# Shaping a nanobody for the HrpB C-terminal domain

The starting design is a 116-residue nanobody that lies across strands, loops and a helix of its target, a bacterial ATP-dependent RNA helicase HrpB C-terminal domain-containing protein. Every structure and binding change here is a computed prediction, unconfirmed by measurement.

Target: MCEGRRSFAELREAARAGELVEWLRGRLTPEQSRVLARMAPERVALARGRQARVRYEAGKTPHVASRLQDFFGMREGPKVAGGRVRVVLQLLAPNQRPVQVTTDLAGFWSRHYPRVRRELGRRYPRHAWPEDPLAGLKE

Starting design: QVQLVESGGGLVQPGGRLRLSCAASGFKRKPDFMQWYRQSPGTERELVAAINEYLGFLDYGDSVKGRFTISRDNAKTTVYLEMNSLKPEDTATYYCSAYDDGRLYWGRGTQVTVSS

In silico complex, binder last:
Amino acid sequence: MCEGRRSFAELREAARAGELVEWLRGRLTPEQSRVLARMAPERVALARGRQARVRYEAGKTPHVASRLQDFFGMREGPKVAGGRVRVVLQLLAPNQRPVQVTTDLAGFWSRHYPRVRRELGRRYPRHAWPEDPLAGLKE
Amino acid sequence: QVQLVESGGGLVQPGGRLRLSCAASGFKRKPDFMQWYRQSPGTERELVAAINEYLGFLDYGDSVKGRFTISRDNAKTTVYLEMNSLKPEDTATYYCSAYDDGRLYWGRGTQVTVSS
Repeated sequence: MCEGRRSFAELREAARAGELVEWLRGRLTPEQSRVLARMAPERVALARGRQARVRYEAGKTPHVASRLQDFFGMREGPKVAGGRVRVVLQLLAPNQRPVQVTTDLAGFWSRHYPRVRRELGRRYPRHAWPEDPLAGLKE
Repeated sequence: QVQLVESGGGLVQPGGRLRLSCAASGFKRKPDFMQWYRQSPGTERELVAAINEYLGFLDYGDSVKGRFTISRDNAKTTVYLEMNSLKPEDTATYYCSAYDDGRLYWGRGTQVTVSS
């Protein structure tokens, strides 16, 4: 522990800068570190081997942002906290603008993907936009 | 500084209607994507409605489809939620949110209570 000069405001500023994570890592036992990695992983797997960084902010649901193409083949979005918390998905177009922000990937595929496919297919005709987003890779 | 401020909540009888507003300020550019979520005590937040002006579509939660309508003013600084045929199960704190430049912003919420 540093000399006890840390206040709540200083800890909050360190969390904003990412320094709190490093401070906590230095104080955990190996067993505690393994539990933390299972409950709050730094990355989660998306479709086809893509790894996405999970953002953890105090008082907010964990979230990831990735291009919509990284989710083809997935019925459900990833979870953390041992499967108890659905990660908020920020689904992005190739130009990084939001398509949808949701925890319900299956619902997005059924309710919105047909329209999204037509619009993004028009804007990005060289990208693959499968009619069935759950079919996965064909080649 | 980014701010989202919800208003228009209150107490209403079953079958009644309310209109919620969310005023957005402090964004460098007007967000293309805005949404309403709600939360009852002891539950997780659930999607109520979303508007995506970049791709030109609206989204609604299954429990509110056909009864609620999301819309936006011409200046794109305010998003609305028109709530009709309200039921006791619609009782919740309603939150506005917007996505901008890689960040998801939330308002403080407005309470809607549907009770006879």

Numbering runs sequentially along each chain, without an antibody scheme. CDR2 makes most of the contact, with Y54 near target R97 and R123, F57 against the helix at target H112 to V116, and D59 paired with target R111. F33 in CDR1 and Y99 in CDR3 both rest on target P98. Each candidate modifies the running best, initially this design.

## CDR2 and CDR3 across the target face

Problem: Y54 hydrogen-bonds to target N95 and R123, and Y99 to target Q90. F57 leans on the helix and L58 grazes target H112. Before I order Y54->F/F57->L/L58->I/Y99->F, is it predicted to hurt binding?

Solution: No, it is predicted to help and becomes the running best. Both phenylalanines lose side-chain hydrogen bonds but keep much of their packing, so the hydroxyls may be dispensable. L57 reaches target E119, and the I58 backbone bonds to target R115. No single substitution can take the credit.

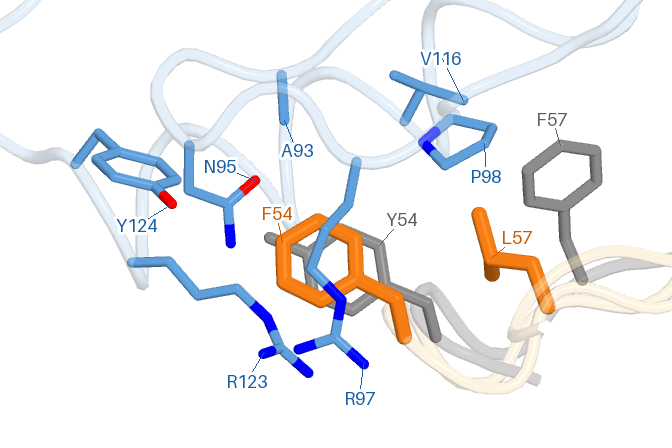
Y54->F and F57->L near target N95, V116 and R123, with old side chains gray, new ones orange and target residues blue. The close-ups each come from a single predicted structure, whose polar contacts are dashed; the text follows the consensus of the predictions, so the two can differ.

Problem: F54 touches target N95 and R123, L57 the helix, and F99 target Q90 and P98, while G102 skims target Q90. Would you expect F54->Y/L57->I/F99->L/G102->D to help engagement?

Solution: No, it should hinder engagement and is dropped. Y54 adds hydrogen bonds and D102 forms a salt bridge with target R55, but I58 loses its backbone bond. The new polar contacts may not repay the cost of shedding water.

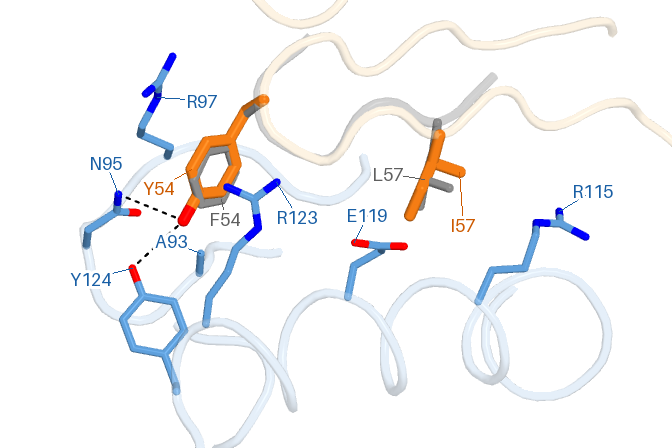
F54->Y and L57->I near target N95, R115 and R123.

Problem: N52 bonds to the backbone of target P98 and V99, while E53 and D101 have no lasting partner. How does N52->T/E53->D/D101->K alter predicted recognition?

Solution: Predicted recognition improves, and all three carry forward. The pose shifts: T52 keeps the bond to target V99 and nestles against target P98 to Q100, while D53 pairs with target R97. K101 stays free. Threonine may suit this strand edge by offering both a hydroxyl and a methyl, though it is not tested alone.

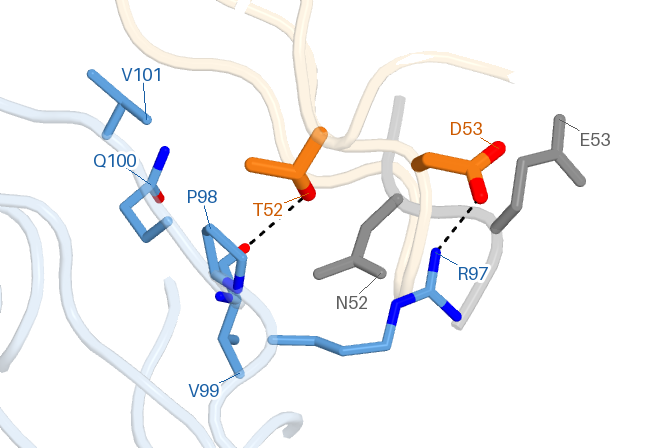
N52->T and E53->D beside target R97 to V101.

## The CDR2 tip

Problem: F54 lies among target A93, N95, R97, V99 and R123. D59 engages target T102 and R111, and F99 brushes target Q90. Would you expect F54->T/D59->E/F99->L to loosen the hold?

Solution: Yes, the modelled hold loosens, so the running best stands. In a shifted pose, E59 retains the salt bridge and L99 meets target Q90 and P98, but T54 only bonds to the target P98 backbone. Losing the ring's broad contact is a plausible cause.

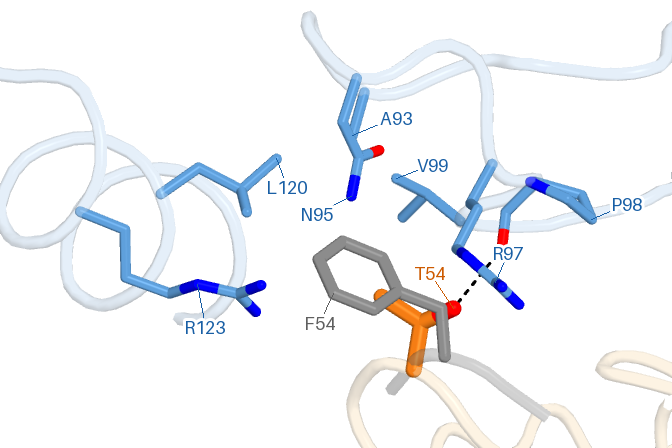
F54->T near target A93, P98 and R123.

Problem: D32 pairs with target R97, F54 and L55 cover target V99, and L104 skims target E57 and H63. Is D32->Q/F54->Q/L55->Q/L104->T a predicted improvement or regression?

Solution: A large predicted regression, and it is discarded. No reliable pose emerges, so new contacts are unknown. Removing a charge and making three nonpolar side chains polar may leave too little to anchor the nanobody.

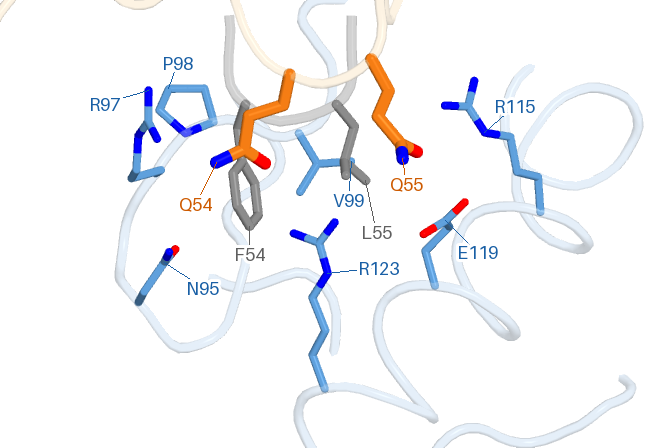
F54->Q and L55->Q laid onto the earlier pose, near target R97, V99 and R123.

Problem: D53 pairs with target R97, F54 spans target A93 to R123, and L55 touches target V99 and R115. I need a binder at least as good as the running best. Is D53->G/F54->P/L55->I predicted to clear that bar?

Solution: No, it is predicted to fall far short and is rejected. The model cannot place it confidently. Flexible glycine beside rigid proline could reshape the loop, besides removing a salt bridge and a ring.

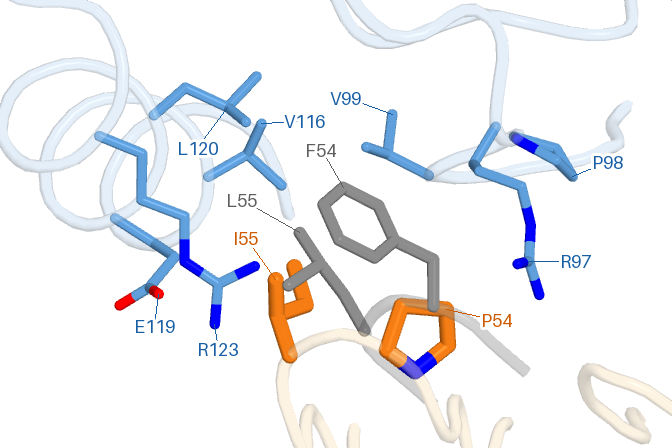
F54->P and L55->I near target R97, V99 and R123.

## The flanks of CDR2

Problem: L57 now rests against target V99 and Q100. Before I order L57->E, is it predicted to hurt binding?

Solution: Yes, predicted binding suffers, so leucine stays. Glutamate touches target V99 and V116, hydrogen-bonds to target H112 and pairs with target R115. Burying a charge beside two valines probably costs more than those bonds return.

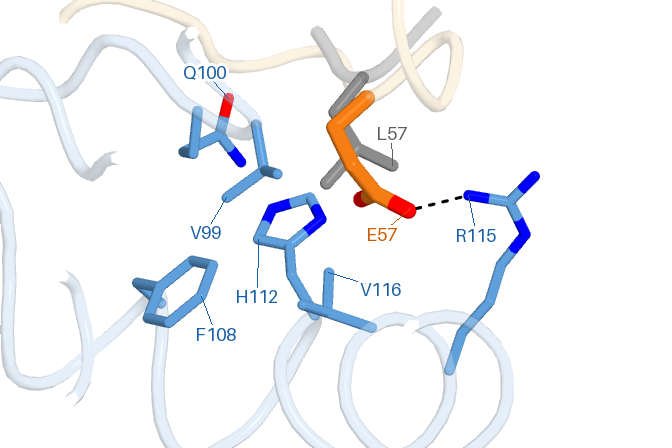
L57->E among target V99, H112, R115 and V116.

Problem: With L57 still against target V99 and Q100, would you expect L57->T to help engagement?

Solution: No, it should hinder engagement and is set aside. T57 bonds to the target V99 backbone, but T52 loses its own bond there. One bond merely replaces another while leucine's packing disappears, suggesting again that this site prefers nonpolar bulk.

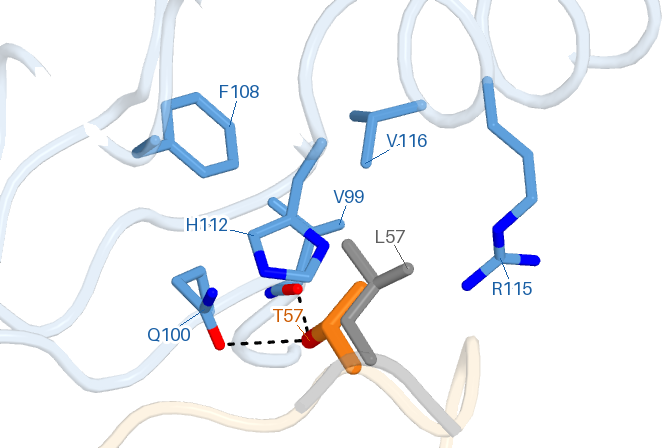
L57->T near target V99, Q100 and H112.

Problem: A50 touches target V101, D53 pairs with target R97, the I58 backbone bonds to target H112, and L104 grazes target E57 and H63. How does A50->G/D53->P/I58->F/L104->I alter predicted recognition?

Solution: Predicted recognition worsens sharply, and none is kept. There is no trustworthy pose to inspect. The glycine and proline might disturb CDR2, but the blame cannot be divided.

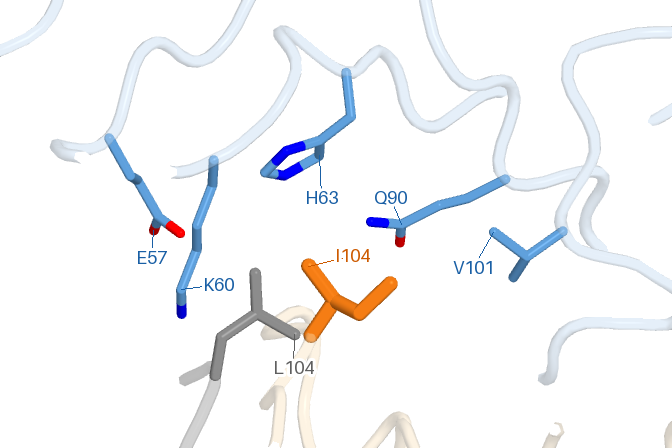
L104->I near target E57, K60 and H63.

Problem: The methyl of A50 meets target V101. Would you expect A50->G alone to loosen the hold?

Solution: Yes, the predicted hold loosens, so alanine stays. G50 makes no steady contact, and L57 loses touch with target V99. The methyl probably fills a small gap and may steady the binder's strand.

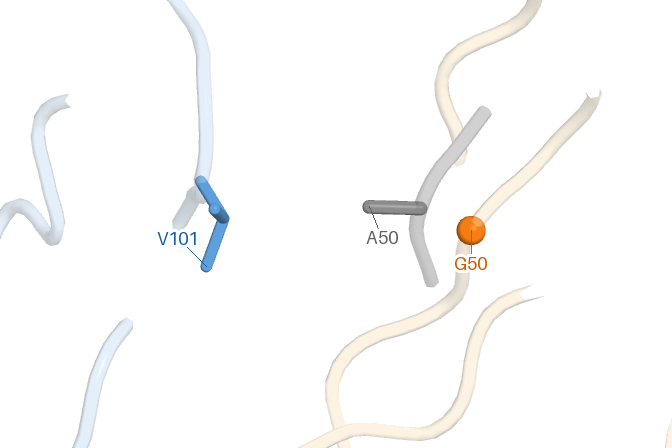
A50->G beside target V101.

Problem: D59 hydrogen-bonds to target T102 and forms a salt bridge with target R111. Is D59->L a predicted improvement or regression?

Solution: A predicted regression, so aspartate remains. Leucine lies against target V101 and T102 but can make neither polar bond, and A50 loses target V101. Nonpolar contact seems a poor exchange beside this arginine.

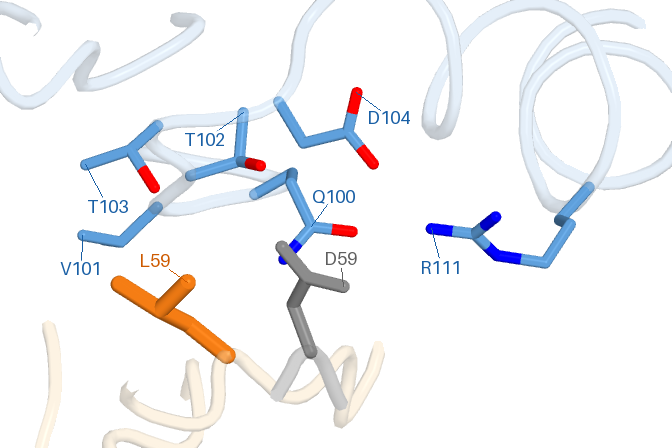
D59->L near target V101, T102 and R111.

## CDR1 and the interface rim

Problem: F33 rests on target Q90, P98 and V101. Is F33->N predicted to at least match the running best?

Solution: Yes, it is predicted to surpass it and takes its place. N33 still touches target P98 and V101, Q35 reaches target V101, and D59 trades its bond to target T102 for one to target H112. The smaller side chain may let its neighbours settle closer.

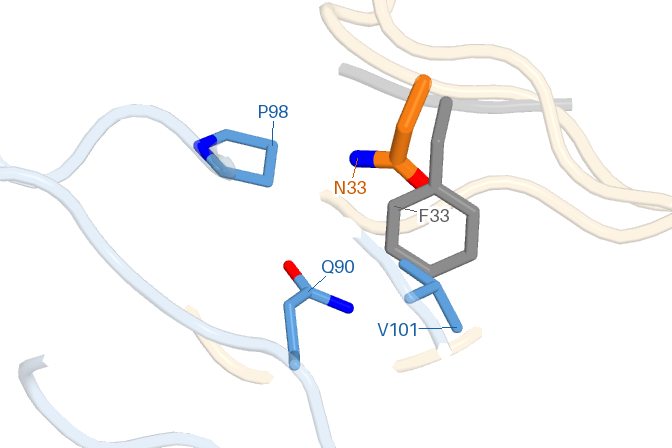
F33->N beside target Q90, P98 and V101.

Problem: F54 contacts target A93, R97, L120 and R123. I58 brushes target Q100 and H112, and G102 target R55 and H63. Before I order F54->Y/I58->L/G102->E, is it predicted to hurt binding?

Solution: No, the prediction is essentially neutral, and the running best stays. Y54 bonds to target R123, the L58 backbone to target H112, and E102 pairs with target R55, while D53 loses target R97. Gains and losses may cancel.

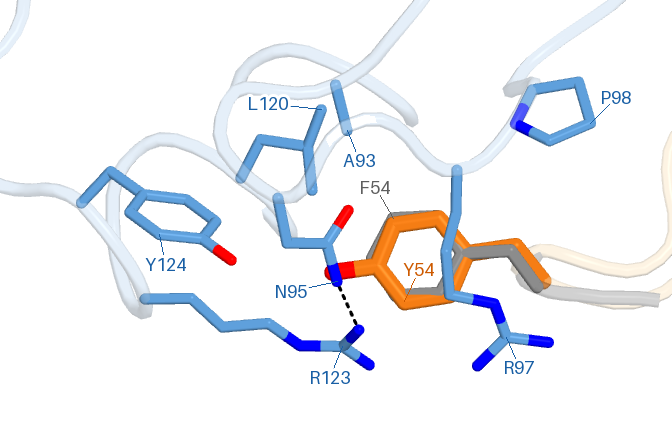
F54->Y near target A93, L120 and R123.

Problem: L104 in CDR3 leans on target H63. Would you expect L104->Q to help engagement?

Solution: Yes, it should help, and it becomes the running best. Q104 only skims target T61 and H63, so its own contacts do not explain the gain. Elsewhere Y37 meets target T61 and F54 regains target V99. A polar side chain may suit this rim.

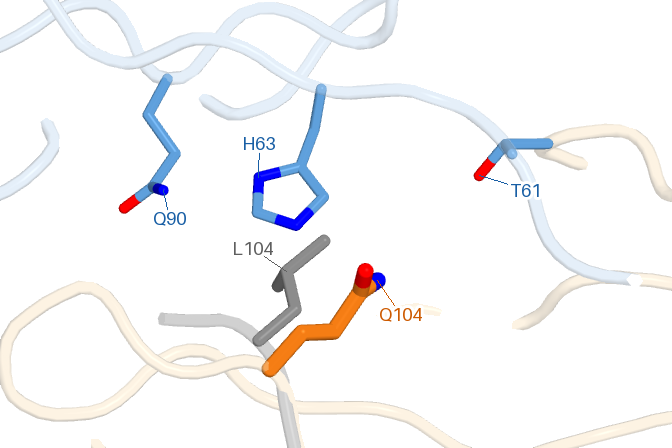
L104->Q near target T61, H63 and Q90.

Problem: I58 bonds to target H112 through its backbone. How does I58->F alter predicted recognition?

Solution: Predicted recognition is about unchanged, and isoleucine stays. F58 makes the same bond, which probably explains why the side chain matters little.

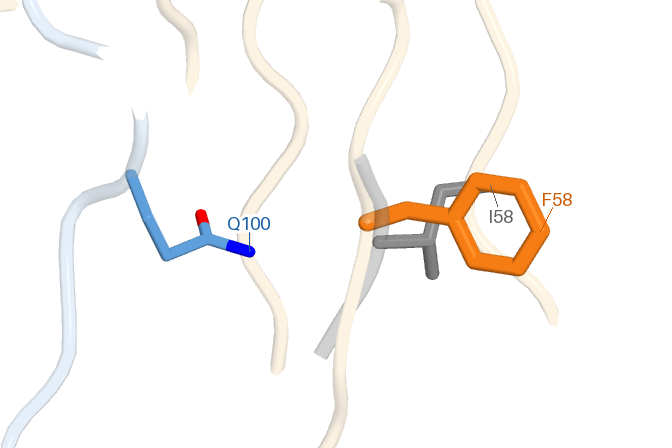
I58->F near target Q100.

## The target helix and neighbouring strands

Problem: T52 grips target V99 and Q100, L55 lies on target V116 and E119, and F99 contacts target H63, Q90 and V101. Would you expect T52->S/L55->W/F99->Y to loosen the hold?

Solution: Yes, the predicted hold loosens greatly, and the candidate is dropped. S52 keeps the hydrogen bond but loses threonine's packing. W55 stays on the helix, and Y99 bonds to target Q90 while leaving target H63. The missing methyl or tryptophan's bulk may contribute, but the contacts hardly explain so large a loss.

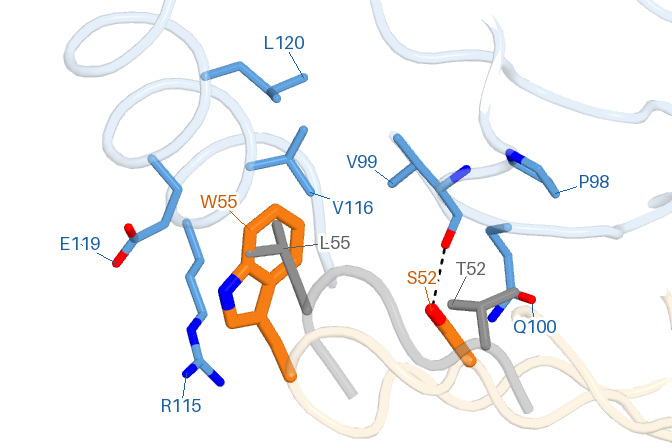
L55->W and T52->S near target V99, Q100, V116 and E119.

Problem: F54 covers target A93, V99 and L120, L55 sits on the helix, and F99 spans target H63, Q90 and V101. Is F54->D/L55->Y/F99->I a predicted improvement or regression?

Solution: A predicted regression, so it is not adopted. D54 pairs with target R123, Y55 moves onto target V99 and L120, and I99 touches target Q90 and P98. The salt bridge and tyrosine may not make up for two lost phenylalanines.

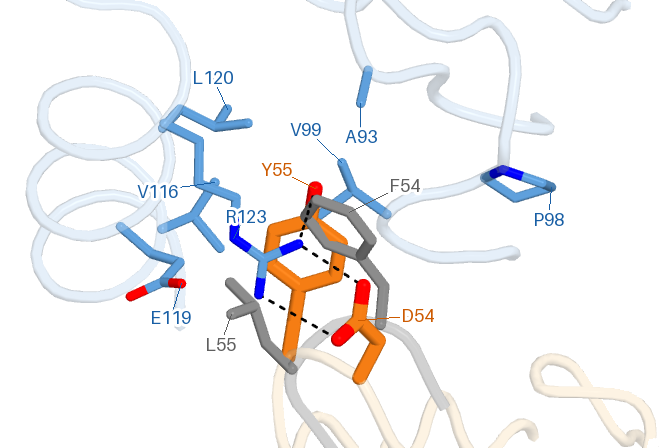
L55->Y and F54->D near target V99, L120 and R123.

Problem: F54 meets target V99 and L120, L55 target V116 and E119, I58 target H112, and F99 target Q90 and V101. Is F54->Y/L55->E/I58->L/F99->R predicted to at least match the running best?

Solution: No, it is predicted to fall far short and is discarded, with no dependable pose. Y54 and L58 appeared in a neutral candidate, so suspicion falls on the new charges, which would sit near target valines and, for E55, the like-charged target E119.

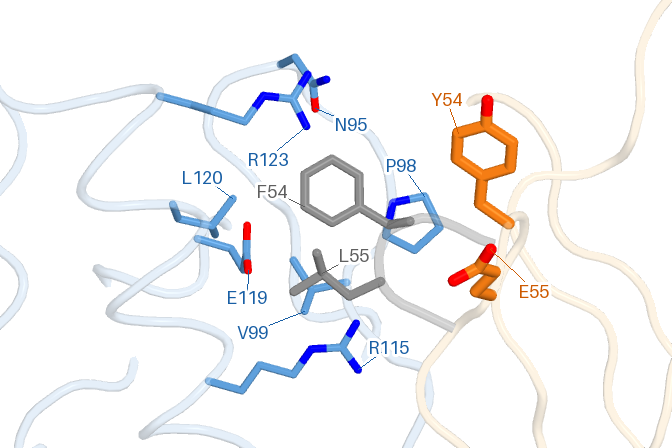
F54->Y and L55->E laid onto the earlier pose, near target V99, E119 and R123.

## What this target wants

The best design carries F33->N/N52->T/E53->D/Y54->F/F57->L/L58->I/Y99->F/D101->K/L104->Q. It is predicted to bind far better than the start, with a confidently modelled interface.

Final design: QVQLVESGGGLVQPGGRLRLSCAASGFKRKPDNMQWYRQSPGTERELVAAITDFLGLIDYGDSVKGRFTISRDNAKTTVYLEMNSLKPEDTATYYCSAFDKGRQYWGRGTQVTVSS

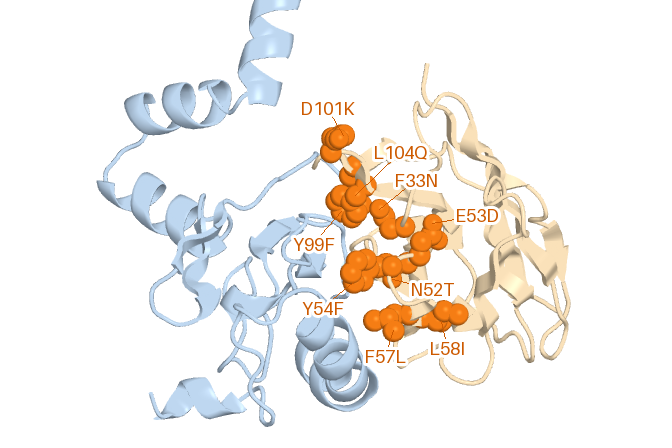
The final complex, with the target pale blue, the binder pale orange and side chains that differ from the start as orange spheres.

The predictions favor a largely nonpolar CDR2 patch over target V99, V116 and L120: an aromatic ring at binder position 54 and leucines at 55 and 57. They also favor T52 on the target strand edge, A50 against target V101, and F99 over target Q90 and V101. Positions 52, 54, 55 and 99 change only in groups, so their preferences are less certain.

Polar side chains are favored in particular places: D59 facing target R111 and H112, a compact N33 beside target P98, and Q104 at the rim. Binder position 58 works through its backbone and appears tolerant.

The predictions argue against polar replacements for L57, stripping A50 of its methyl or making D59 nonpolar. More tentatively, avoid proline at the CDR2 tip and new charges at binder positions 54, 55 and 99. An extra salt bridge or hydrogen bond is no reason by itself to expect tighter binding, especially when it displaces good packing.